# Designing a minibinder against a YgiT-type zinc finger protein

The target, a YgiT-type zinc finger domain-containing protein from Clostridia, mixes aliphatic side chains with many acidic and basic ones. A binder must cover nonpolar surface on this small protein without burying charged or hydrogen-bonding groups that have no partner. All structures and outcomes here are computed predictions, with no experimental check.

Target sequence: MKNDQSICPVCGGTLEEKLIQLDFRYKGRLIVIEGVPAQVCKDCGEQLISARTSKDIDVLLDSDIKPIKQINVPVLPFRHIAQA

Starting binder, 64 residues: MKIFFKIYIFKKNSKSVAVLIEFEGGKYILIIKEDGNYYYYVFTSKDDLYKFIEENGLLIIIRQ

A model of the two together, with the target as the first chain:
């Protein structure tokens, strides 16, 4: 039983165990991983993962596992980049 | 030299600040400041780095 009330190391607030979504760039591609176990601070929003979870993500990223879905991501020009 | 991640490592009732430096070829240097002292740890694999983090009860801060 984890009875320590999981104190946020950033702000001192309360950590809550959740499944989160991570999106990031990996080898030139935008990747989204759903269902990542994390502790999330209820007060400041800081997201913490264990070394095991980070290692599992590394393994997943280097695997041939097929995506469960594809998403469309809009790409917006900052100002006037239409002169391609 | 590349800095790949910043890892903030906190222990209950104290703060530890850490910087991870990743070199080409898979060498990692973890520099931890804890209670006014600096500790330097060198790893030649990411698996060893993760093992150290786990064994010392540390957490990895994710900032997107």
């Amino acid at each position: 039983m984890k009875n320590d009330q999981s104190i946020c190391p950033v702000c001192g607030g309360t950590l809550e165990e959740k499944l989160i979504q991570l999106d990031f760039r990996y080898k030139g591609r935008l990747i989204v991983i759903e269902g990542v176990p994390a502790q999330v601070c209820k007060d400041c929003g800081e997201q913490l993962i264990s070394a095991r979870t980070s290692k599992d993500i590394d393994v997943l990223l280097d695997s041939d596992i097929k995506p469960i879905k594809q998403i469309n991501v809009p790409v917006l020009p900052f100002r006037h980049i239409a002169q391609a | 030299m590349k800095i790949f991640f910043k890892i903030y490592i906190f222990k209950k009732n104290s703060k530890s600040v850490a910087v991870l430096i990743e070199f080409e070829g898979g060498k990692y240097i973890l520099i931890i400041k804890e209670d006014g002292n600096y500790y330097y740890y060198v790893f030649t694999s990411k698996d060893d780095l993760y093992k150290f983090i786990e064994e010392n009860g540390l957490l990895i801060i994710i900032r997107q």

Each variant is built on the best design so far, called the template, and compared with it. Mutations always refer to the binder. The starting design has no reliably predicted placement on the target.

## F10→N and Y50→F

F10→N puts a small amide in the binder's first strand, and Y50→F removes a hydroxyl from its helix. Neither original residue has contacts that can be trusted. The predicted effect on binding is a probable impairment. The variant also lacks a reliable placement, so contacts cannot explain the decline. The template stays.

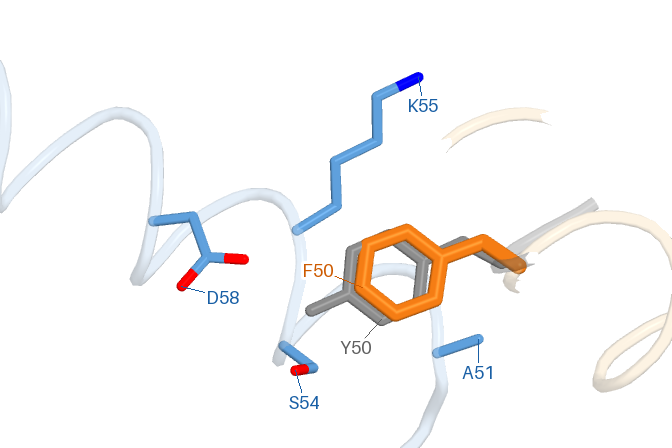
Y50→F with target A51, S54, K55 and D58, showing the old side chain in gray, the new one in orange and target residues in blue. These views use one predicted model apiece and draw its polar contacts as dashes; the description keeps to bonds found in a majority of the models.

## K46→R, Y50→L and I60→L

K46→R and Y50→L alter the helix, and I60→L the fifth strand, again with no known contacts to start from. Under these mutations, predicted affinity goes down. The binding mode remains unresolved, leaving the cause open, and none is kept.

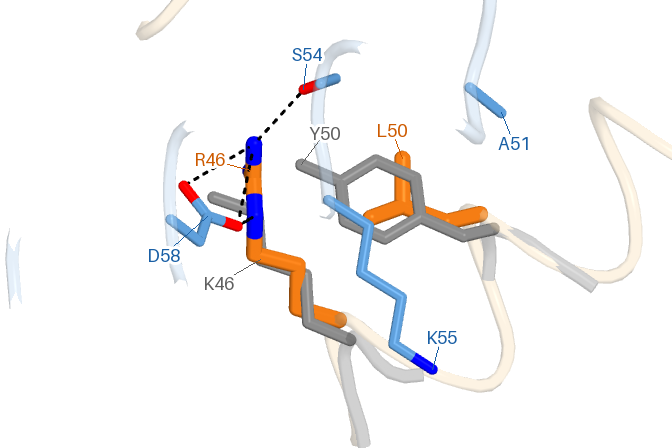
Y50→L and K46→R with target A51, S54, K55 and D58.

## F10→Y, I61→A and R63→N

F10→Y adds a hydroxyl, I61→A trims a side chain in the fifth strand, and R63→N removes a charge near the C-terminus. The old residues have no defined partners. This variant's predicted affinity rises above the template's, and all three mutations carry forward.

A defined complex now appears. Y10 rests on target P9, V10 and L48, a nonpolar patch well suited to an aromatic ring. A61 grazes target E46, Q47 and L48, while N63 lies against target Q47. Smaller side chains at 61 and 63 may let the binder approach this target strand, though no mutation can be credited alone.

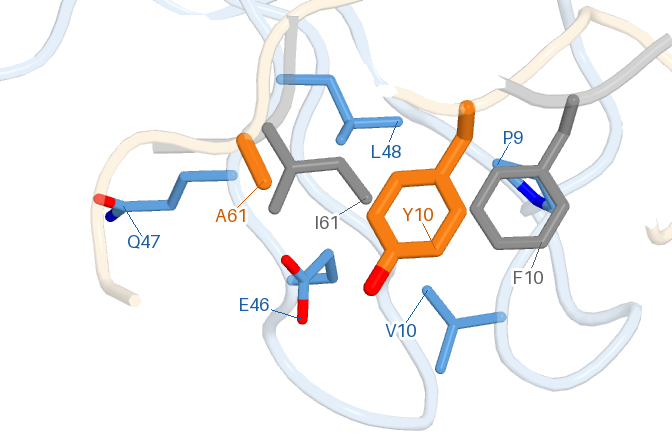
F10→Y and I61→A with target P9, V10, E46, Q47 and L48.

## I7→V, Y10→F and A61→L

I7→V shortens a residue with no lasting target contact. Y10→F changes the ring on target P9, V10 and L48, and A61→L enlarges the residue grazing target E46, Q47 and L48. Predicted affinity is compromised, and the template stays.

The complex is no longer placed reliably. Leucine may crowd the target strand, but the lost hydroxyl or a change in the binder's own packing could also contribute.

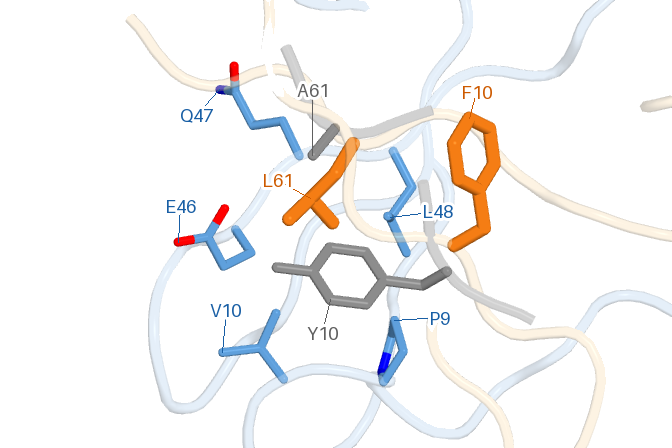
A61→L and Y10→F with target P9, V10, E46, Q47 and L48.

## Y10→K, S14→F and Y50→W

Y10→K replaces the ring on the nonpolar patch, and S14→F a loop residue brushing target P9. Y50→W replaces a tyrosine that lies on target A51, S54 and K55 and hydrogen-bonds to target S54 and D58. The predicted result is a large loss, and the variant is dropped.

No dependable binding mode survives. Lysine is probably a poor match for the patch, and tryptophan is unlikely to reproduce the geometry of the tyrosine hydroxyl.

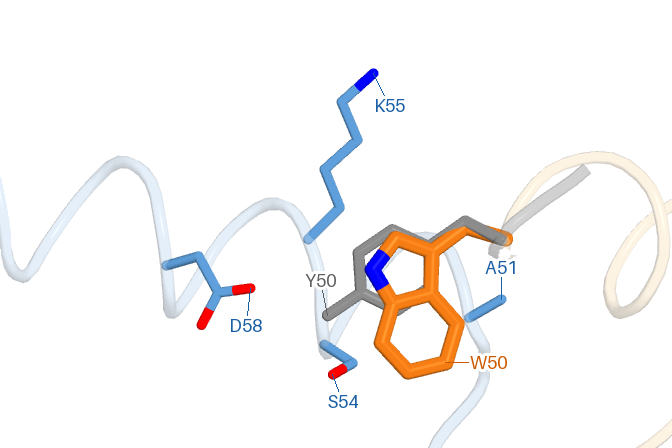
Y50→W with target A51, S54, K55 and D58.

## E54→D and I62→V

E54→D shortens a helix residue that skims target A51. I62→V shortens one that sits against target L22, Q47 and I49 and forms a backbone-to-backbone hydrogen bond with target Q47. The prediction is a probable improvement, and both enter the template.

D54 and V62 keep their predecessors' contacts, and binder N63 gains a hydrogen bond to target E46. Valine may seat the tail more comfortably, although its effect is not separated from that of D54.

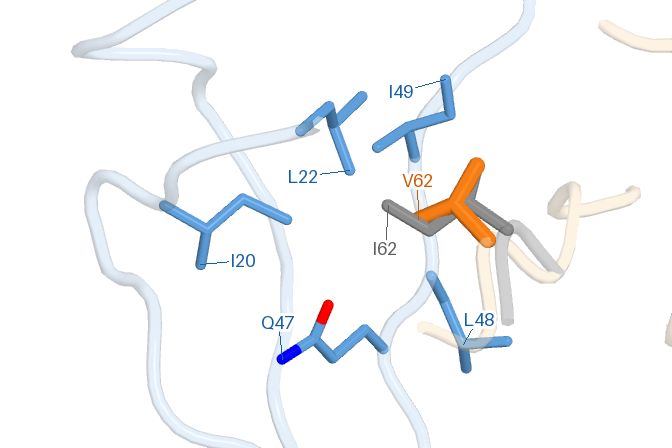
I62→V with target I20, L22, Q47, L48 and I49.

## Y8→R, A18→G and S45→I

Y8→R and A18→G fall in the first and second strands, and S45→I in a loop. None of the old residues holds a target contact. Modelled affinity goes up, and all three are kept.

R8 forms a salt bridge with target E46, while binder N63 loses its hydrogen bond to that glutamate. G18 and I45 stay off the target. The new charge pair is the likeliest explanation, though effects on the binder's fold cannot be excluded.

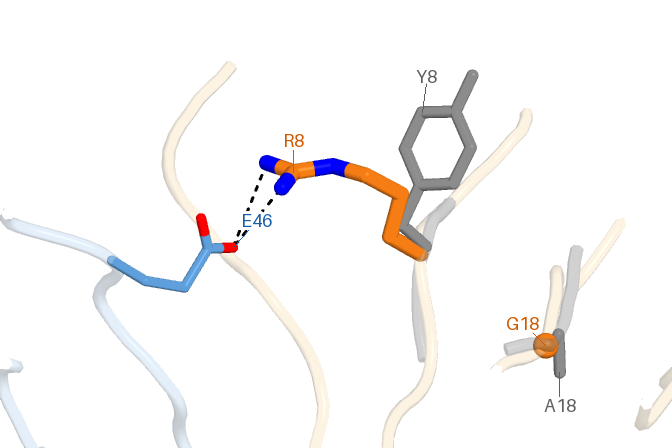
Y8→R and A18→G with target E46.

## I53→L, G57→D and L58→F

I53→L changes a helix residue resting on target A51. G57→D, in a loop, and L58→F, in the fifth strand, change residues without persistent target contacts. Predicted affinity rises above the template's, so the set carries forward.

L53 and F58 each touch target A51 lightly, D57 finds no partner, and binder I60 stops packing against target I49. These contacts do not explain the gain, which may come from within the binder.

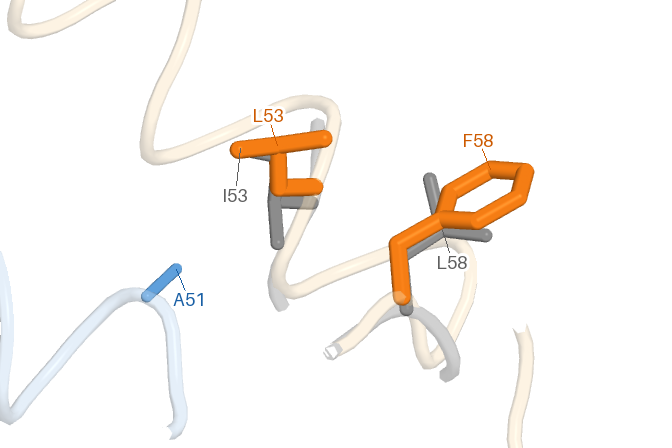
I53→L and L58→F with target A51.

## D47→Y, Y50→Q and V62→A

D47→Y replaces an aspartate salt-bridged to target K55. Y50→Q replaces the ring spanning target A51, S54, K55 and D58, and V62→A trims the side chain on target L22, Q47 and I49. Predicted affinity is severely compromised, and the template stays.

Y47 only brushes target K55. Q50 still touches that lysine and hydrogen-bonds to target D58, but gives up target A51 and S54. A62 keeps the backbone bond yet no longer reaches target I49. A new salt bridge from binder D54 to target R52 apparently cannot offset the lost charge pair and thinner packing.

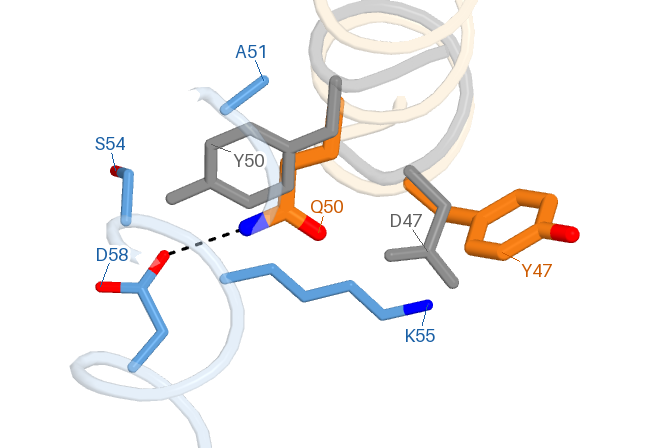
Y50→Q and D47→Y with target A51, S54, K55 and D58.

## Y10→W, L59→D and I60→W

Y10→W enlarges the ring on the nonpolar patch. L59→D replaces a leucine against target L48 and S50, and I60→W a residue whose backbone hydrogen-bonds to that of target I49. The computed binding call is a large loss, so none is kept.

The binder has no reliable placement. A carboxylate beside target L48 is plausibly costly, and either tryptophan could obstruct the close approach that backbone pairing requires.

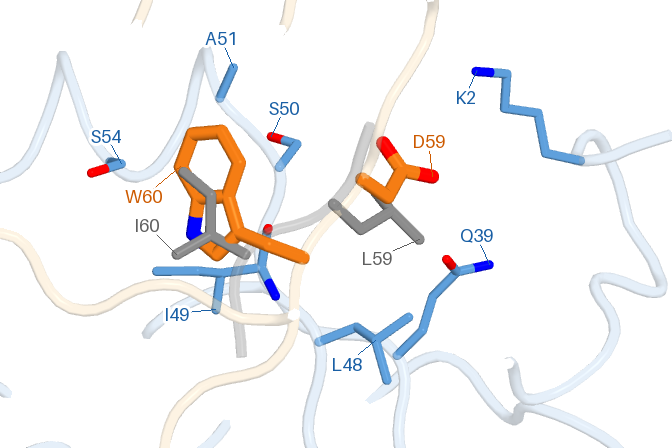
I60→W and L59→D with target Q39, L48, I49, S50, A51 and S54.

## Y50→T, I60→W and N63→R

Y50→T shrinks the tyrosine on the target helix, and I60→W adds bulk at the backbone pairing with target I49. N63→R restores arginine where asparagine lightly touches target L22 and Q47. A severe impairment is predicted, and the template is unchanged.

Again the complex is unresolved. Threonine has a hydroxyl but probably lacks the reach to replace tyrosine. W60 recurs here, but always alongside other mutations, so its own cost is unknown.

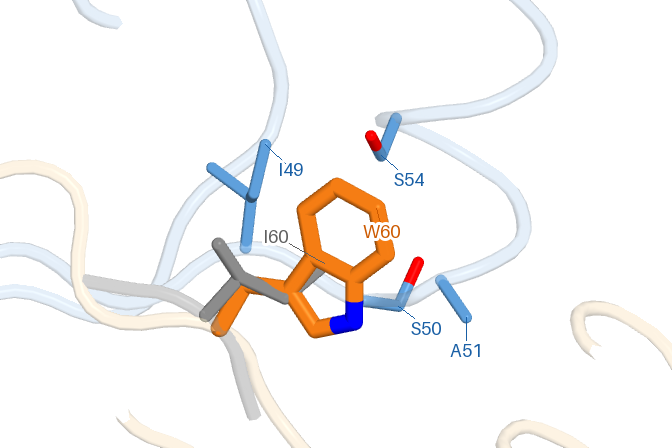
I60→W with target I49, S50, A51 and S54.

## K46→D, A61→H and V62→I

K46→D reverses a charge paired with target D58. A61→H enlarges the alanine beside target E46, Q47 and L48, and V62→I restores isoleucine against target L22, Q47 and I49. Predicted affinity goes down sharply, and the variant is set aside.

D46 has no lasting target contact. H61 hydrogen-bonds to target E46 and packs against it and target L48, but binder R8 loses its salt bridge to that glutamate, and Y50 its packing on target D58. I62 keeps the valine's contacts, while binder I60 and Q64 gain packing on target I49 and L22, respectively. The lost salt bridges probably outweigh these additions.

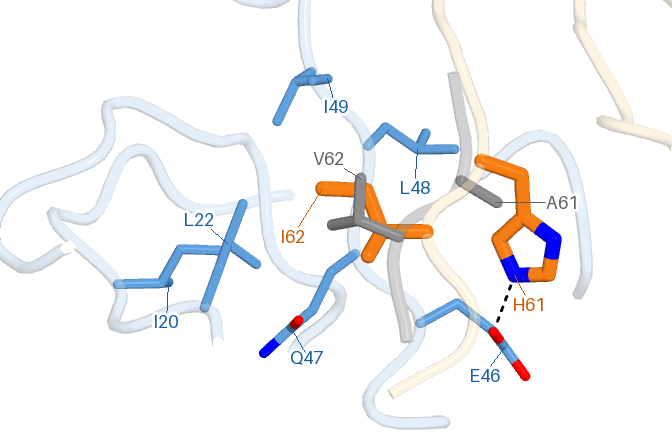
V62→I and A61→H with target L22, E46, Q47, L48 and I49.

## K46→H, F58→K and N63→F

K46→H replaces the partner of target D58. F58→K changes a residue grazing target A51, and N63→F one grazing target L22 and Q47. Predicted affinity sinks far below the template's, and nothing carries forward.

There is no trustworthy complex to inspect. Histidine, shorter and mostly neutral, is probably a poor substitute in the salt bridge, and lysine at 58 may disturb the binder's own packing.

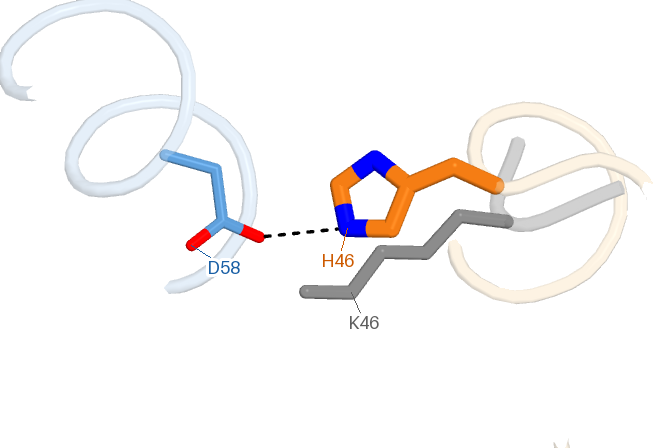
K46→H with target D58.

## N13→W, S14→D and F58→L

N13→W and S14→D alter a loop in which N13 brushes target S6 and I7, and S14 target P9. F58→L removes the ring near target A51. Modelled affinity is compromised, and the template stays.

W13 and L58 make no lasting target contact, D14 still skims target P9, and binder I60 regains packing on target I49. Such peripheral changes leave the decline largely unexplained.

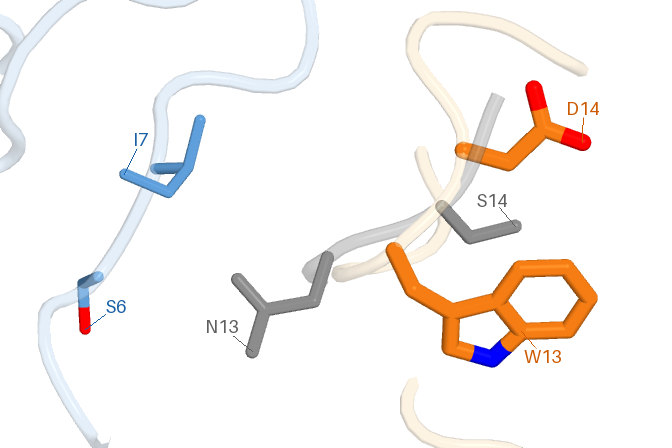
N13→W and S14→D with target S6 and I7.

## Y10→F, D47→P and Y50→A

Y10→F takes the hydroxyl from the ring on the nonpolar patch. D47→P replaces the partner of target K55, and Y50→A the tyrosine bonded to target S54 and D58. The predicted call is a large loss, and the variant is discarded.

F10 still covers target P9, V10 and L48, so that packing can form without the hydroxyl. P47 has no target partner, and A50 only grazes target A51. The loss most likely arises at these helix positions.

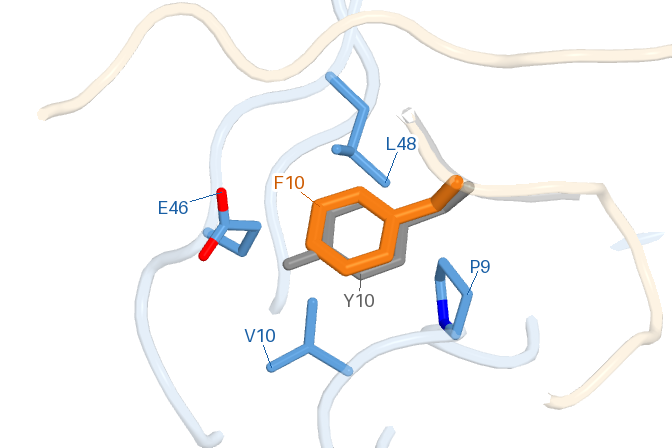
Y10→F with target P9, V10, E46 and L48.

## F5→K, K6→I and G26→I

F5→K and K6→I swap the order of nonpolar and charged residues in the first strand, and G26→I adds a side chain in the third. None of the old residues engages the target. The prediction is a probable improvement, and all three join the template.

The new residues also stay off the target, but binder Y50 gains a hydrogen bond to the backbone of target S54. Isoleucine favors strands, so a better-organized binder sheet may help indirectly.

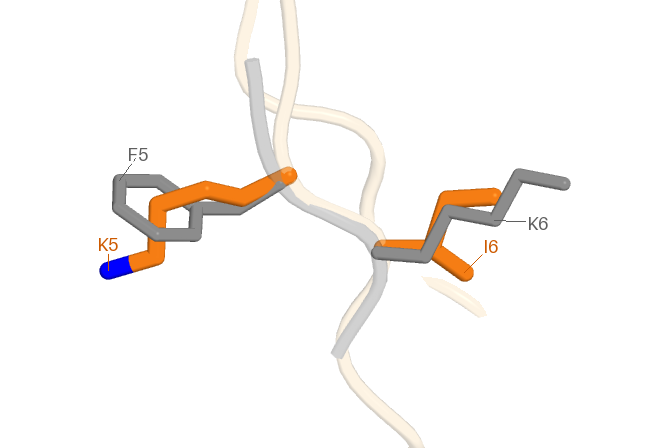
F5→K and K6→I, with no target residue close enough to draw.

## S16→T and V17→P

S16→T and V17→P sit where a loop enters the second strand, and neither old residue holds a target contact. Predicted affinity holds about steady, so the template stays. T16 and P17 make no lasting contacts either, which may explain the tolerance.

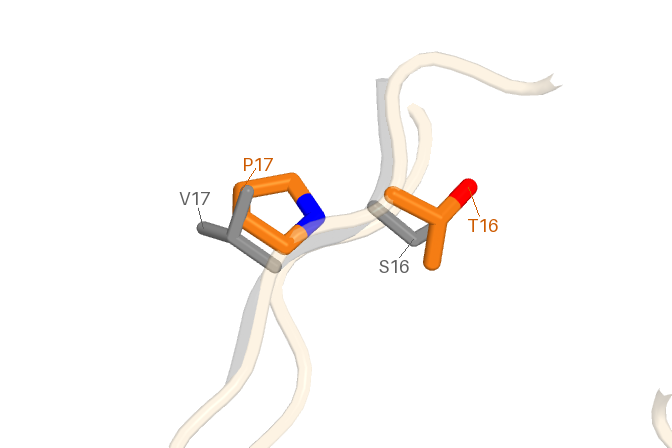
S16→T and V17→P, with no target residue close enough to draw.

## M1→H, I3→K and N37→K

M1→H and I3→K change the N-terminus, and N37→K the fourth strand, all at positions without target contacts. Predicted affinity stays roughly level, and the mutations are not adopted. The new side chains also lack target partners, consistent with little effect.

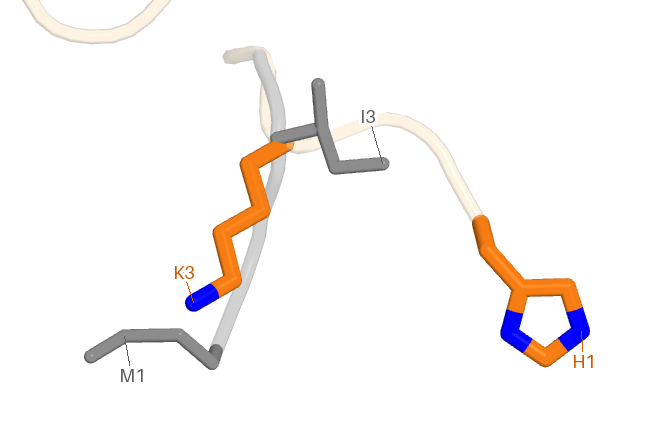
M1→H and I3→K, with the old binder laid onto the new pose and no target residue close enough to draw.

## The final design

The best design overall is the template produced by F5→K, K6→I and G26→I. It is predicted to bind far better than the start, with a confidently modelled interface.

Final binder: MKIFKIIRIYKKNSKSVGVLIEFEGIKYILIIKEDGNYYYYVFTIKDDLYKFLDENDFLIAVNQ

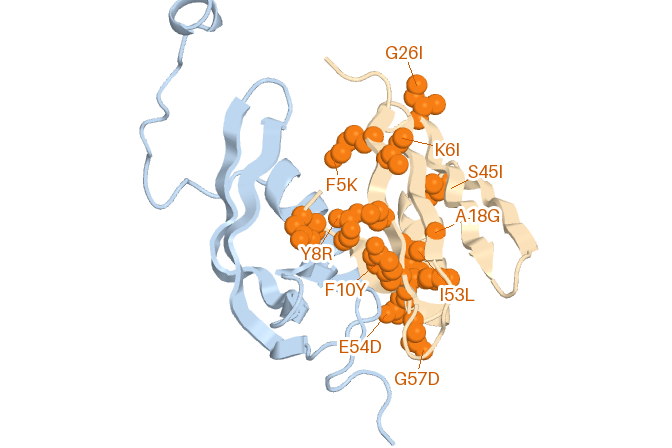
The whole final complex, with the target in pale blue, the binder in pale orange and side chains that differ from the start as orange spheres.

## What this target wants

The predictions favor a binder that runs along the target strand from E46 to I49. Binder I60 and V62 form backbone hydrogen bonds with target I49 and Q47, respectively, and N63 packs on target E46 and bonds to the backbone of target Q47. The preferred pattern is alanine at 61, valine at 62 to reach target L22 and I49, and a compact polar residue at 63. Nearby, binder Y10 covers target P9, V10 and L48 with its ring, and L59 adds aliphatic packing on target L48.

On the target helix, the predictions favor tyrosine at binder position 50. Its ring spans target A51, S54, K55 and D58, and it hydrogen-bonds to target S54 and D58, while binder L53 also covers target A51. Complementary charges complete the interface: binder R8 with target E46, K46 with target D58, and D47 with target K55.

The predictions argue against replacing Y50, breaking those charge pairs, placing charges at binder positions 10 or 59, or adding bulk at 60, 61 and 63. Every variant combines mutations, so these preferences are inferences, and an added contact does not by itself signal a better design.